A designed antibody against a nuclear transport factor 2 family protein

Our target is a nuclear transport factor 2 family protein from Gammaproteobacteria, and the sequence may be one domain of it.

Target sequence: MKPVRIIMIAALLAAAATSAADPGKTSPSRSEKAELTALVEAWIDAEVVDDREALEQILDEAFVSTFASGKTLDRTAYIDFIISQDIPPFTVTNDFMALHGDTAVVIDVSESGKTKFTWIAKRVHGQWKVLAQTFTSVQTP

The binder is an antibody variable fragment, with one heavy-chain and one light-chain domain.

Starting design, heavy-chain then light-chain: VH: EVKLVESGGDLVKPGGSLKLSCAASGFTFSDYYMSWVRQTPDKRLEWVATISKDGGSTYYPDSVKGRFTISRDNAKNTLYLQIDSLKSEDTAIYFCARNFNLVSMDYWGQGTSVTVSS VL: DIVMTQSPATLSVTPGDRVSLSCRASQTIRIYVHWYQQKSHESPRLLIKFADKLESGIPSRFSGSGSGSDFTLSINSVEPEDVGVYYCQNVFTLPTTFGGGTKLEIK

Predicted starting complex, target first:
């Protein structure tokens, strides 16, 4: 079995309803950055501890993940795969974050710098859910 | 039933060497990372080594790096710890542990005692 | 290295008491703490994973809480068999490190 570099999110703690949606804005507020950062940390934590319930709350029912191989998994298949893996604790570094209304586009980078993770989240009634993720291999010497 | 049985602890002199063994049963040994953790006479616990499932990666704290070598034989369901250049501070009970991830141990053996004295 | 500080060093209690054992990390480790029990002349036994997840086969009187850098192990009604030393462990980064332990005594 090949090691898999995994990214995860949680709808943590009261996404503060203090953030009103600002149509047309692309730069996240300090509060929105904190919410999305907390989201990806909770996603990682849920994957590490095999918390299926948390993953189902973080990932939208229509969630899809596309891996570097080109394979695509829906939410159920993705969670089943993740729980079958021995994922140690890890962190990511944010490379890009933008909001387009109630949609967030985020790019995070693995600790090694060899993988970028693009993920898209939707905010509904102040709660973020992840819609999609894709892995991109960094092809630099 | 998961079972880990350590052996090879002894009374040794400073500068000596010792090899500890851990016989594993009750689970598929090659599916798990394995660790050694020692307990010093003051009852403090110190992690000293971890090895990956296939033995390809090994991890050590700086306090033992270069002197301790963890290895495994998956065909014999056995974990090993080679301890070289023994120091008095290496006196401890050495536990074999099964990991459910790189840093997390869910089952521990009974331990084997190493005493380093002149 | 992350230093794990446990308090109190010794806790003397009466059977039936509710007790709490404290563990503090020198920096945030989010949820990545485990708790172990070691009875006299035995090896450590995993009690709680990832701050609050009870290990299979452990009595429900044990619970864990906390996140960030402050963690608590609770026993809601201490039994005589709970005598021993309790350790917390950083499992966020290498080197994985243990607290100095809290000795639980019945009196």
């Amino acid at each position: 079995m090949k090691p898999v570099r995994i990214i995860m999110i949680a709808a943590l703690l009261a996404a503060a309803a203090t953030s009103a949606a600002d149509p047309g804005k692309t730069s996240p507020s300090r509060s929105e950055k904190a919410e999305l950062t907390a989201l990806v940390e909770a996603w990682i934590d849920a994957e590490v501890v095999d918390d299926r319930e948390a993953l189902e709350q973080i990932l939208d029912e229509a969630f899809v993940s596309t891996f570097a191989s080109g394979k695509t998994l829906d939410r159920t298949a993705y969670i089943d795969f993740i729980i079958s893996q021995d994922i140690p604790p890890f962190t990511v570094t944010n490379d890009f974050m933008a909001l387009h209304g109630d949609t967030a586009v985020v790019i995070d980078v693995s600790e090694s710098g060899k993988t970028k993770f693009t993920w898209i989240a939707k905010r509904v009634h102040g709660q973020w859910k992840v819609l999609a993720q894709t892995f991109t291999s960094v092809q630099t010497p | 039933e998961v079972k880990l049985v350590e052996s090879g602890g002894d009374l040794v002199k400073p500068g000596g060497s010792l090899k500890l063994s851990c016989a594993a049963s009750g689970f598929t040994f090659s599916d798990y990372y394995m660790s050694w953790v020692r307990q010093t006479p003051d009852k403090r616990l110190e992690w000293v080594a971890t090895i990956s499932k296939d033995g390809g990666s090994t991890y050590y704290p700086d306090s033992v790096k270069g002197r301790f070598t963890i290895s495994r034989d998956n065909a014999k369901n056995t974990l090993y710890l080679q301890i070289d250049s023994l120091k008095s501070e290496d006196t401890a009970i050495y536990f074999c542990a099964r990991n459910f991830n790189l840093v997390s141990m869910d089952y521990w053996g009974q331990g084997t005692s190493v005493t380093v004295s002149s | 290295d992350i230093v794990m500080t446990q308090s109190p060093a010794t806790l003397s209690v009466t059977p039936g008491d509710r007790v709490s054992l404290s563990c503090r990390a020198s920096q945030t480790i989010r949820i990545y703490v485990h708790w172990y029990q070691q009875k006299s002349h035995e090896s450590p036994r995993l009690l709680i994973k990832f701050a609050d997840k009870l290990e299979s086969g452990i009595p429900s009187r044990f619970s864990g809480s906390g996140s960030g850098s402050d963690f608590t192990l609770s026993i809601n009604s201490v039994e005589p068999e709970d005598v021993g030393v309790y350790y917390c462990q950083n499992v966020f980064t290498l080197p994985t490190t243990f607290g100095g332990g809290t000795k639980l005594e019945i009196k």

Residues are numbered sequentially along each chain, not by an antibody numbering scheme. Everything here, structures and outcomes alike, is computed; nobody has made or tested any of these proteins.

The site on the target combines a helical stretch, including Glu41, Ile44, Asp45, Val48 and Val49, with loops holding Asp50, Asp51 and the run from Asp86 to Thr91. So acidic side chains sit beside greasy ones. In the starting model, light-chain Arg30 and Tyr32 both engage target Asp45, light-chain Phe50 covers Val48 and Val49, and light-chain Lys53 and heavy-chain Lys53 form salt bridges with Asp51 and Asp86. We change the binder step by step, always working from the best design so far.

The first step makes three light-chain mutations: Arg30 to Val, Phe50 to Trp and Phe92 to Thr. Arg30, in the first light-chain loop, lies against target Glu41 and pairs with Asp45. Phe50, in the second loop, covers Val48 and Val49, while Phe92, in the third, only grazes Pro89 and Thr91. The variant is far less likely to bind, by the model, and the starting design stays. The new side chains have no reliable placement. Valine cannot offer Asp45 a positive charge, which may be part of the loss, but the mutations cannot be separated.

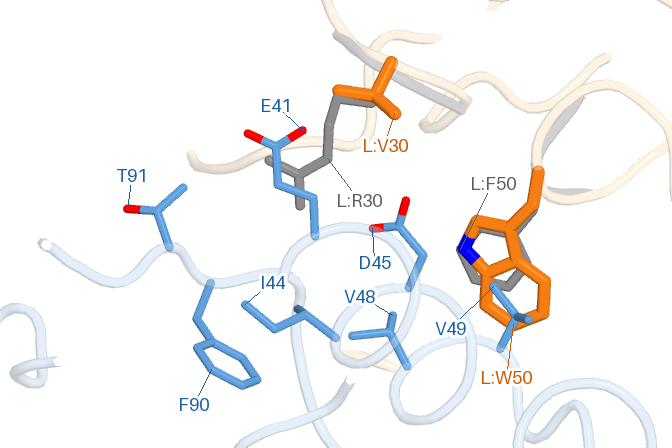
Light-chain Arg30 to Val and Phe50 to Trp, with old side chains gray, new ones orange and target residues, including Asp45, Val48 and Val49, blue; the variant is laid onto the earlier pose. Throughout, dashed lines are the polar contacts of just the one model drawn; the text follows the consensus of the predictions, so the two can differ.

The next step combines heavy-chain Phe100 to Ile with light-chain Arg30 to Tyr and Phe92 to Tyr. Phe100, in the third heavy-chain loop, has only slight contact with target Asp86; Arg30 and Phe92 do what they did before. Together the mutations are predicted to be severely damaging, and none is kept. Again the model gives no trustworthy position for the new residues. Tyrosine, like valine, lacks the charge that pairs with Asp45, though blame can't be assigned to one mutation.

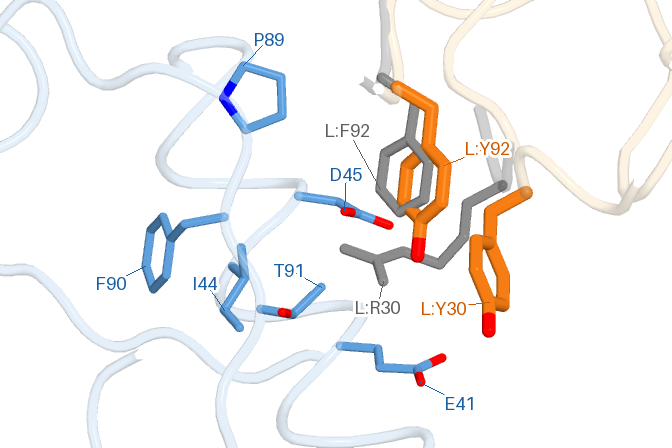
Light-chain Arg30 to Tyr and Phe92 to Tyr near target Glu41, Asp45, Pro89 and Thr91, with the variant laid onto the earlier pose.

Now a single mutation, light-chain Tyr32 to Trp. Tyr32 hydrogen-bonds to target Asp45 and also lies against Asp45, Val48 and Pro89, so it serves both the polar and the greasy side of the site. Predicted binding is much weaker with tryptophan, and Tyr32 stays. No dependable contacts can be read for the new side chain. Tryptophan is still aromatic, so perhaps its greater bulk, or the missing hydroxyl, is the problem.

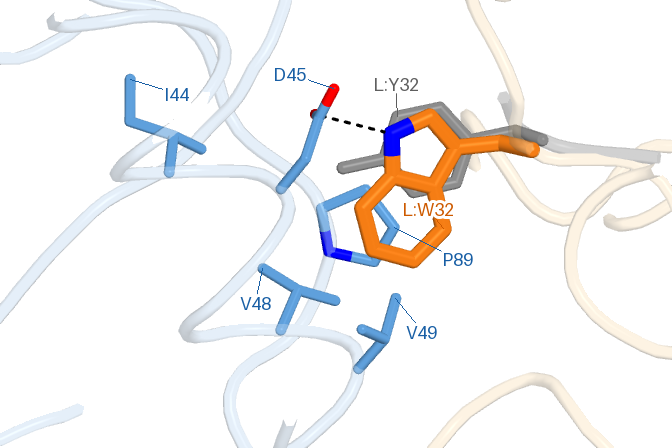
Light-chain Tyr32 to Trp, with target Asp45, Val48 and Pro89 among the residues drawn.

The following step pairs two light-chain mutations, Ile31 to Val and Phe92 to Leu. Ile31 rests on target Asp45, and Phe92 has its light touch on Pro89 and Thr91. The pair is predicted to weaken binding, plainly though not drastically, and the best design so far is unchanged. The model is unsure where either new side chain goes. Both replacements remain nonpolar but are smaller, so lost contact area is a reasonable guess, without saying at which position.

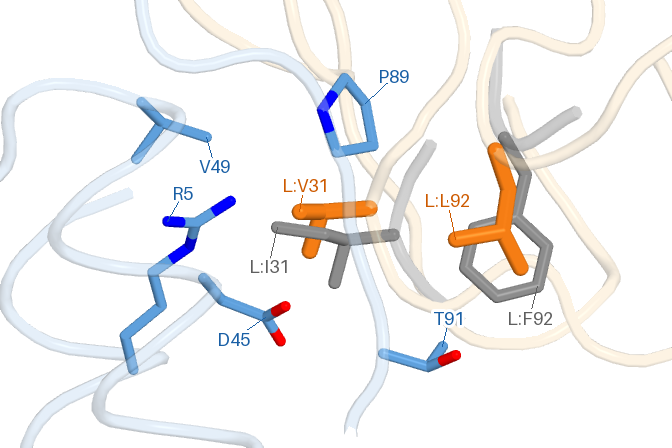
Light-chain Ile31 to Val and Phe92 to Leu, shown with target Asp45, Pro89 and Thr91 among others.

Back to light-chain Tyr32, this time to Arg. The tyrosine still has its hydrogen bond to target Asp45 and its packing on Asp45, Val48 and Pro89. Arginine would bring a positive charge toward an acidic residue. By the model, the variant is far less likely to bind, so tyrosine is retained. Where the arginine would sit is unclear. Charge alone evidently does not make up for what is lost, perhaps because the aromatic ring is gone.

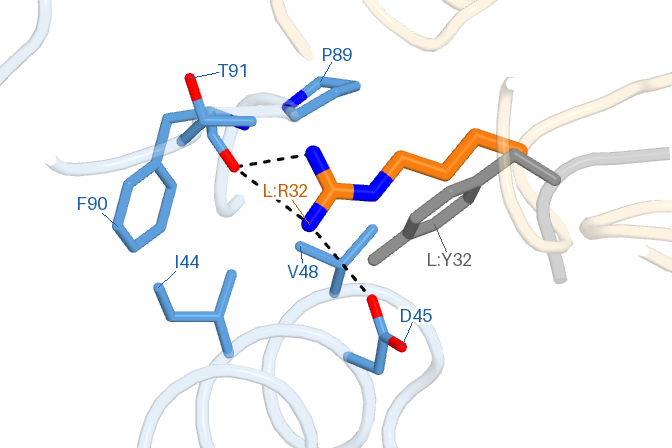
Light-chain Tyr32 to Arg, with target Asp45, Val48 and Pro89 among the residues drawn.

Light-chain Phe50 to Ser comes next, on its own. Phe50 covers target Val48 and Val49, a nonpolar patch. The mutation is predicted to be damaging, a plain loss rather than a severe one, and Phe50 remains. The model shows no settled contacts for serine. A small, polar side chain probably cannot replace the phenylalanine's nonpolar cover.

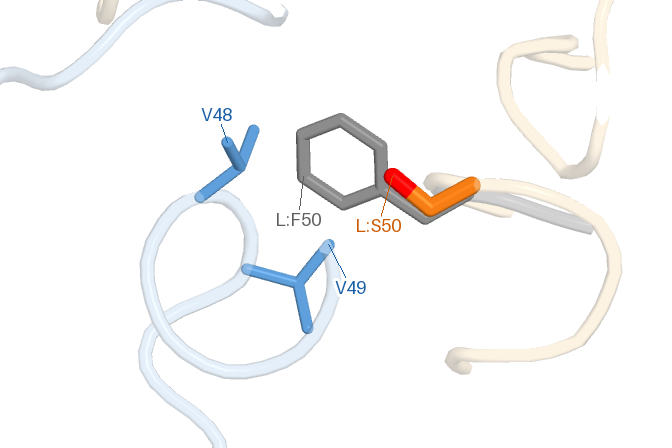
Light-chain Phe50 to Ser beside target Val48 and Val49.

Light-chain Ile31 to Arg also stands alone. Ile31 packs against target Asp45, and an arginine there could, in principle, be attracted to that acid. Predicted binding is weaker, however, and the isoleucine is kept. No clear placement emerges for the new side chain, so the contacts don't explain the result.

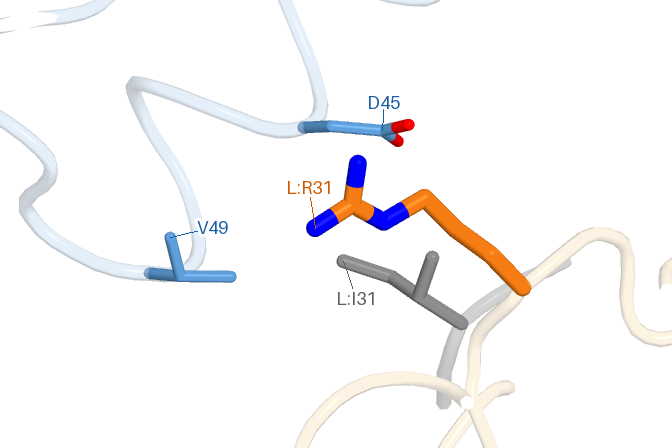
Light-chain Ile31 to Arg, drawn with target Asp45 and Val49.

We move to the third heavy-chain loop, with Asn101 to Lys and Leu102 to Arg. Asn101 scarcely meets target Pro89, and Leu102 has no lasting contact with the target. This pair is predicted to strengthen binding greatly, and both mutations are carried forward. The Lys101 side chain now hydrogen-bonds to the backbone of Val48 and forms a salt bridge with Asp50, while Arg102 lies against Pro88. Heavy-chain Lys53 loses its salt bridge with Asp86. The new charge pairing likely helps, but the step does not tell us how much each mutation contributes.

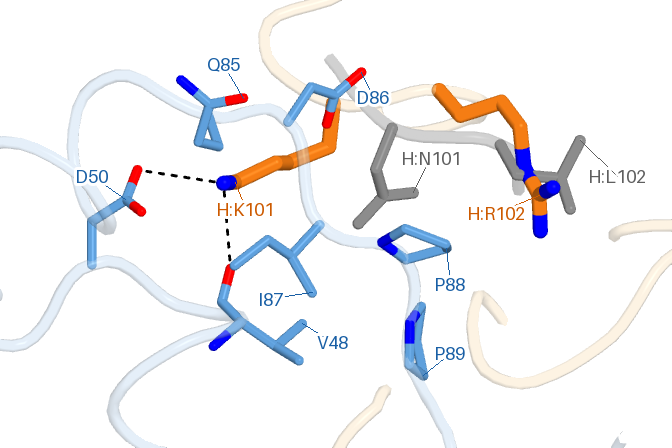
Heavy-chain Asn101 to Lys and Leu102 to Arg, with target Val48, Asp50 and Pro88 among the residues drawn.

On that design, the next step combines heavy-chain Asn99 to Ser with light-chain Lys53 to Arg and Leu94 to Ile. Light-chain Lys53 holds a salt bridge with target Asp51; Asn99 and Leu94 make no steady contact. The combination is more likely to bind, by the model, and all its mutations are carried forward. Arg53 keeps the salt bridge and adds packing on Asp51, and heavy-chain Tyr33 now packs on Asp86. Ser99 and Ile94 still make no steady contact. The broader arginine may suit Asp51, but the gain cannot be pinned on it.

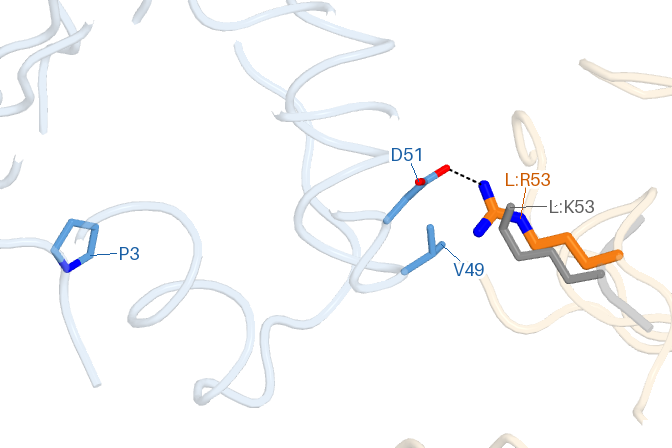
Light-chain Lys53 to Arg, with target Pro3, Val49 and Asp51.

Next, heavy-chain Arg102 changes to Met. By now Arg102 makes only a marginal contact with target Pro88. The mutation is predicted to be advantageous, and Met102 joins the best design so far. It packs on Pro88, as one might expect of a nonpolar side chain meeting a proline. Around it, heavy-chain Lys53 packs on Asp86, and Lys101 adds packing on Ile87 and a hydrogen bond from its own backbone to Asp86. In exchange, heavy-chain Tyr33 leaves Asp86, light-chain Arg30 loses a hydrogen bond to the backbone of Phe90, and light-chain Phe92 loses its packing on Pro89.

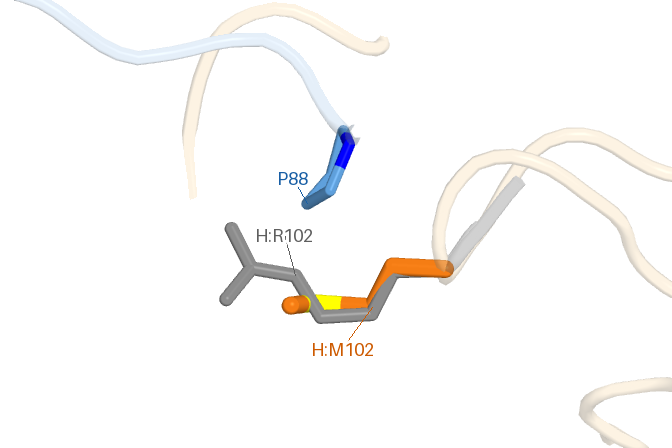
Heavy-chain Arg102 to Met at target Pro88, with the old binder laid onto the new pose.

What if heavy-chain Lys101 becomes Met? The lysine pairs with target Asp50, hydrogen-bonds to the backbone of Val48, and meets Asp86 and Ile87. Predicted binding is far weaker, so Lys101 stays. Met101 packs on Val48, and light-chain Arg30 regains its hydrogen bond to the Phe90 backbone. But heavy-chain Lys53 and Met102 lose their packing on Asp86 and Pro88, and light-chain Phe50 loses Val48. Uncharged methionine cannot pair with Asp50, a likely reason for the drop.

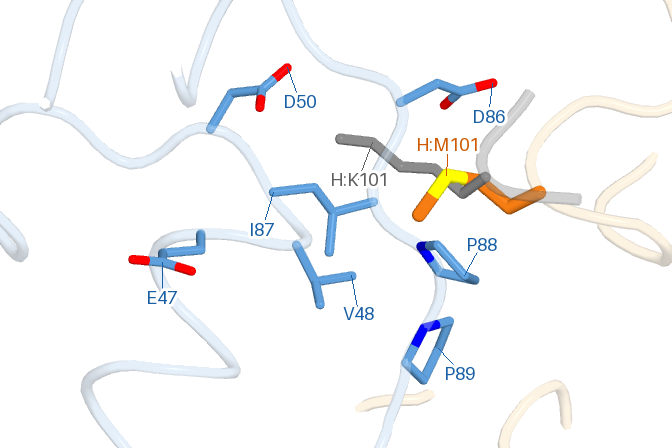
Heavy-chain Lys101 to Met, with target Val48, Asp50, Asp86 and Pro88 among the residues drawn.

The next step returns to the light-chain: Tyr32 to Ile, together with Val91 to Tyr. Tyr32 keeps its hydrogen bond to target Asp45 and its packing on Asp45, Val48 and Pro89; Val91 just brushes Pro89. The pair is predicted to be highly damaging, and neither mutation is adopted. The model cannot place the new side chains with confidence. Isoleucine has neither a ring nor a hydrogen-bonding group, which may matter, although Val91 changed too.

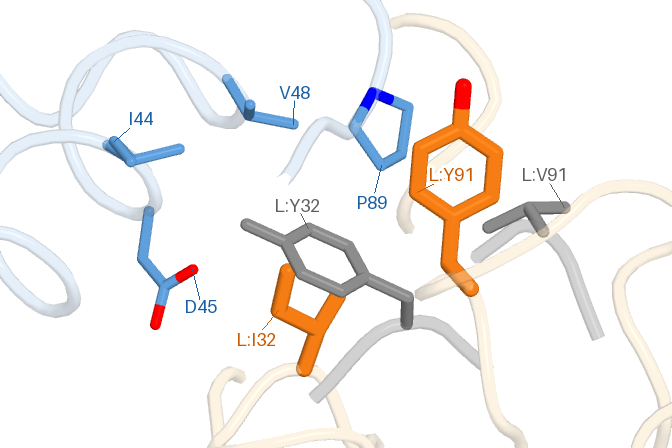
Light-chain Tyr32 to Ile and Val91 to Tyr, with target Ile44, Asp45, Val48 and Pro89.

Heavy-chain Lys101 is mutated again, now to Ile. What is at stake is the same salt bridge with target Asp50, the hydrogen bonds to the Val48 backbone and to Asp86, and the packing on Asp86 and Ile87. The variant is much less likely to bind, by the model, and lysine is retained. Ile101 packs on Pro88 instead, and heavy-chain Lys53 no longer packs on Asp86. As with methionine, nonpolar contact seems a poor substitute for the charge.

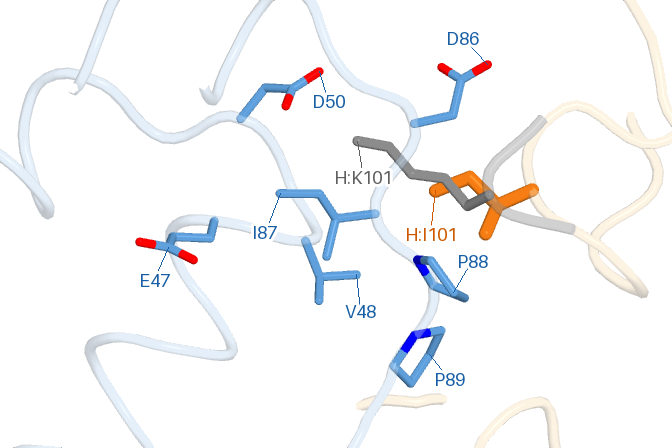
Heavy-chain Lys101 to Ile, with target Asp50, Asp86, Ile87 and Pro88 among the residues drawn.

Another step joins heavy-chain Lys101 to Trp with light-chain Phe50 to Glu. The lysine has the contacts just described, and Phe50 covers target Val48 and Val49. Together the mutations are predicted to weaken binding severely, and both are dropped. Neither new side chain has a reliable position. Tryptophan lacks the lysine's charge, and glutamate puts a negative charge where a nonpolar surface was covered; either could contribute.

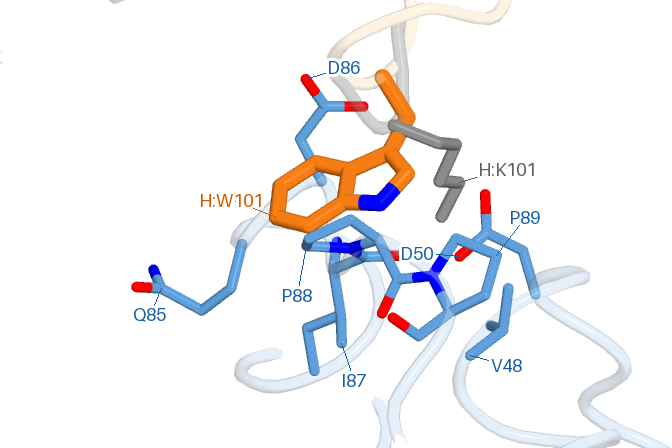
Heavy-chain Lys101 to Trp, with target Val48, Asp50, Asp86 and Pro88 among the residues drawn and the variant laid onto the earlier pose.

The best design overall is therefore the one reached with Met102. Compared with the start, it carries heavy-chain Ser99, Lys101 and Met102 and light-chain Arg53 and Ile94, and its predicted binding is far stronger.

Final design, heavy-chain then light-chain: VH: EVKLVESGGDLVKPGGSLKLSCAASGFTFSDYYMSWVRQTPDKRLEWVATISKDGGSTYYPDSVKGRFTISRDNAKNTLYLQIDSLKSEDTAIYFCARSFKMVSMDYWGQGTSVTVSS VL: DIVMTQSPATLSVTPGDRVSLSCRASQTIRIYVHWYQQKSHESPRLLIKFADRLESGIPSRFSGSGSGSDFTLSINSVEPEDVGVYYCQNVFTIPTTFGGGTKLEIK

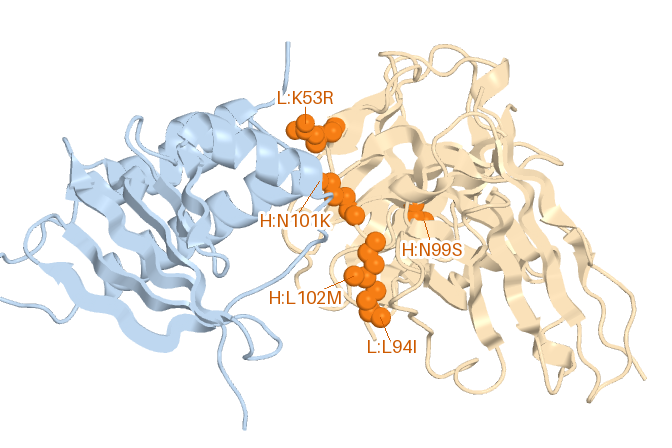
The whole final complex, with the target pale blue, the binder pale orange and the side chains that differ from the start as orange spheres.

So what does this target want from a binder? The predictions favor a positive charge at heavy-chain 101, where lysine reaches target Asp50 and the Val48 backbone; methionine and isoleucine each fail there alone, and tryptophan fails in company. Next door, at 102, they favor a nonpolar side chain against Pro88, with methionine preferred to arginine. On the light-chain, tyrosine at 32 is best left alone, since it meets both Asp45 and the greasy surface around it. Position 50 favors a large nonpolar residue over Val48 and Val49, and serine is too little. Isoleucine at 31 is preferred to arginine, for reasons the contacts leave open.

Other lessons are softer. Keeping light-chain Arg30, which pairs with Asp45, and Phe92, which packs on Thr91 in the final model, looks prudent, but neither was changed alone. Light-chain Arg53 arrived in a favorable combination, yet in the final model it packs on Val49 and sits near target Arg5, a like charge, so its own value is uncertain. Above all, the predictions advise against giving up the positive charge that faces Asp50, or the nonpolar cover over the valines.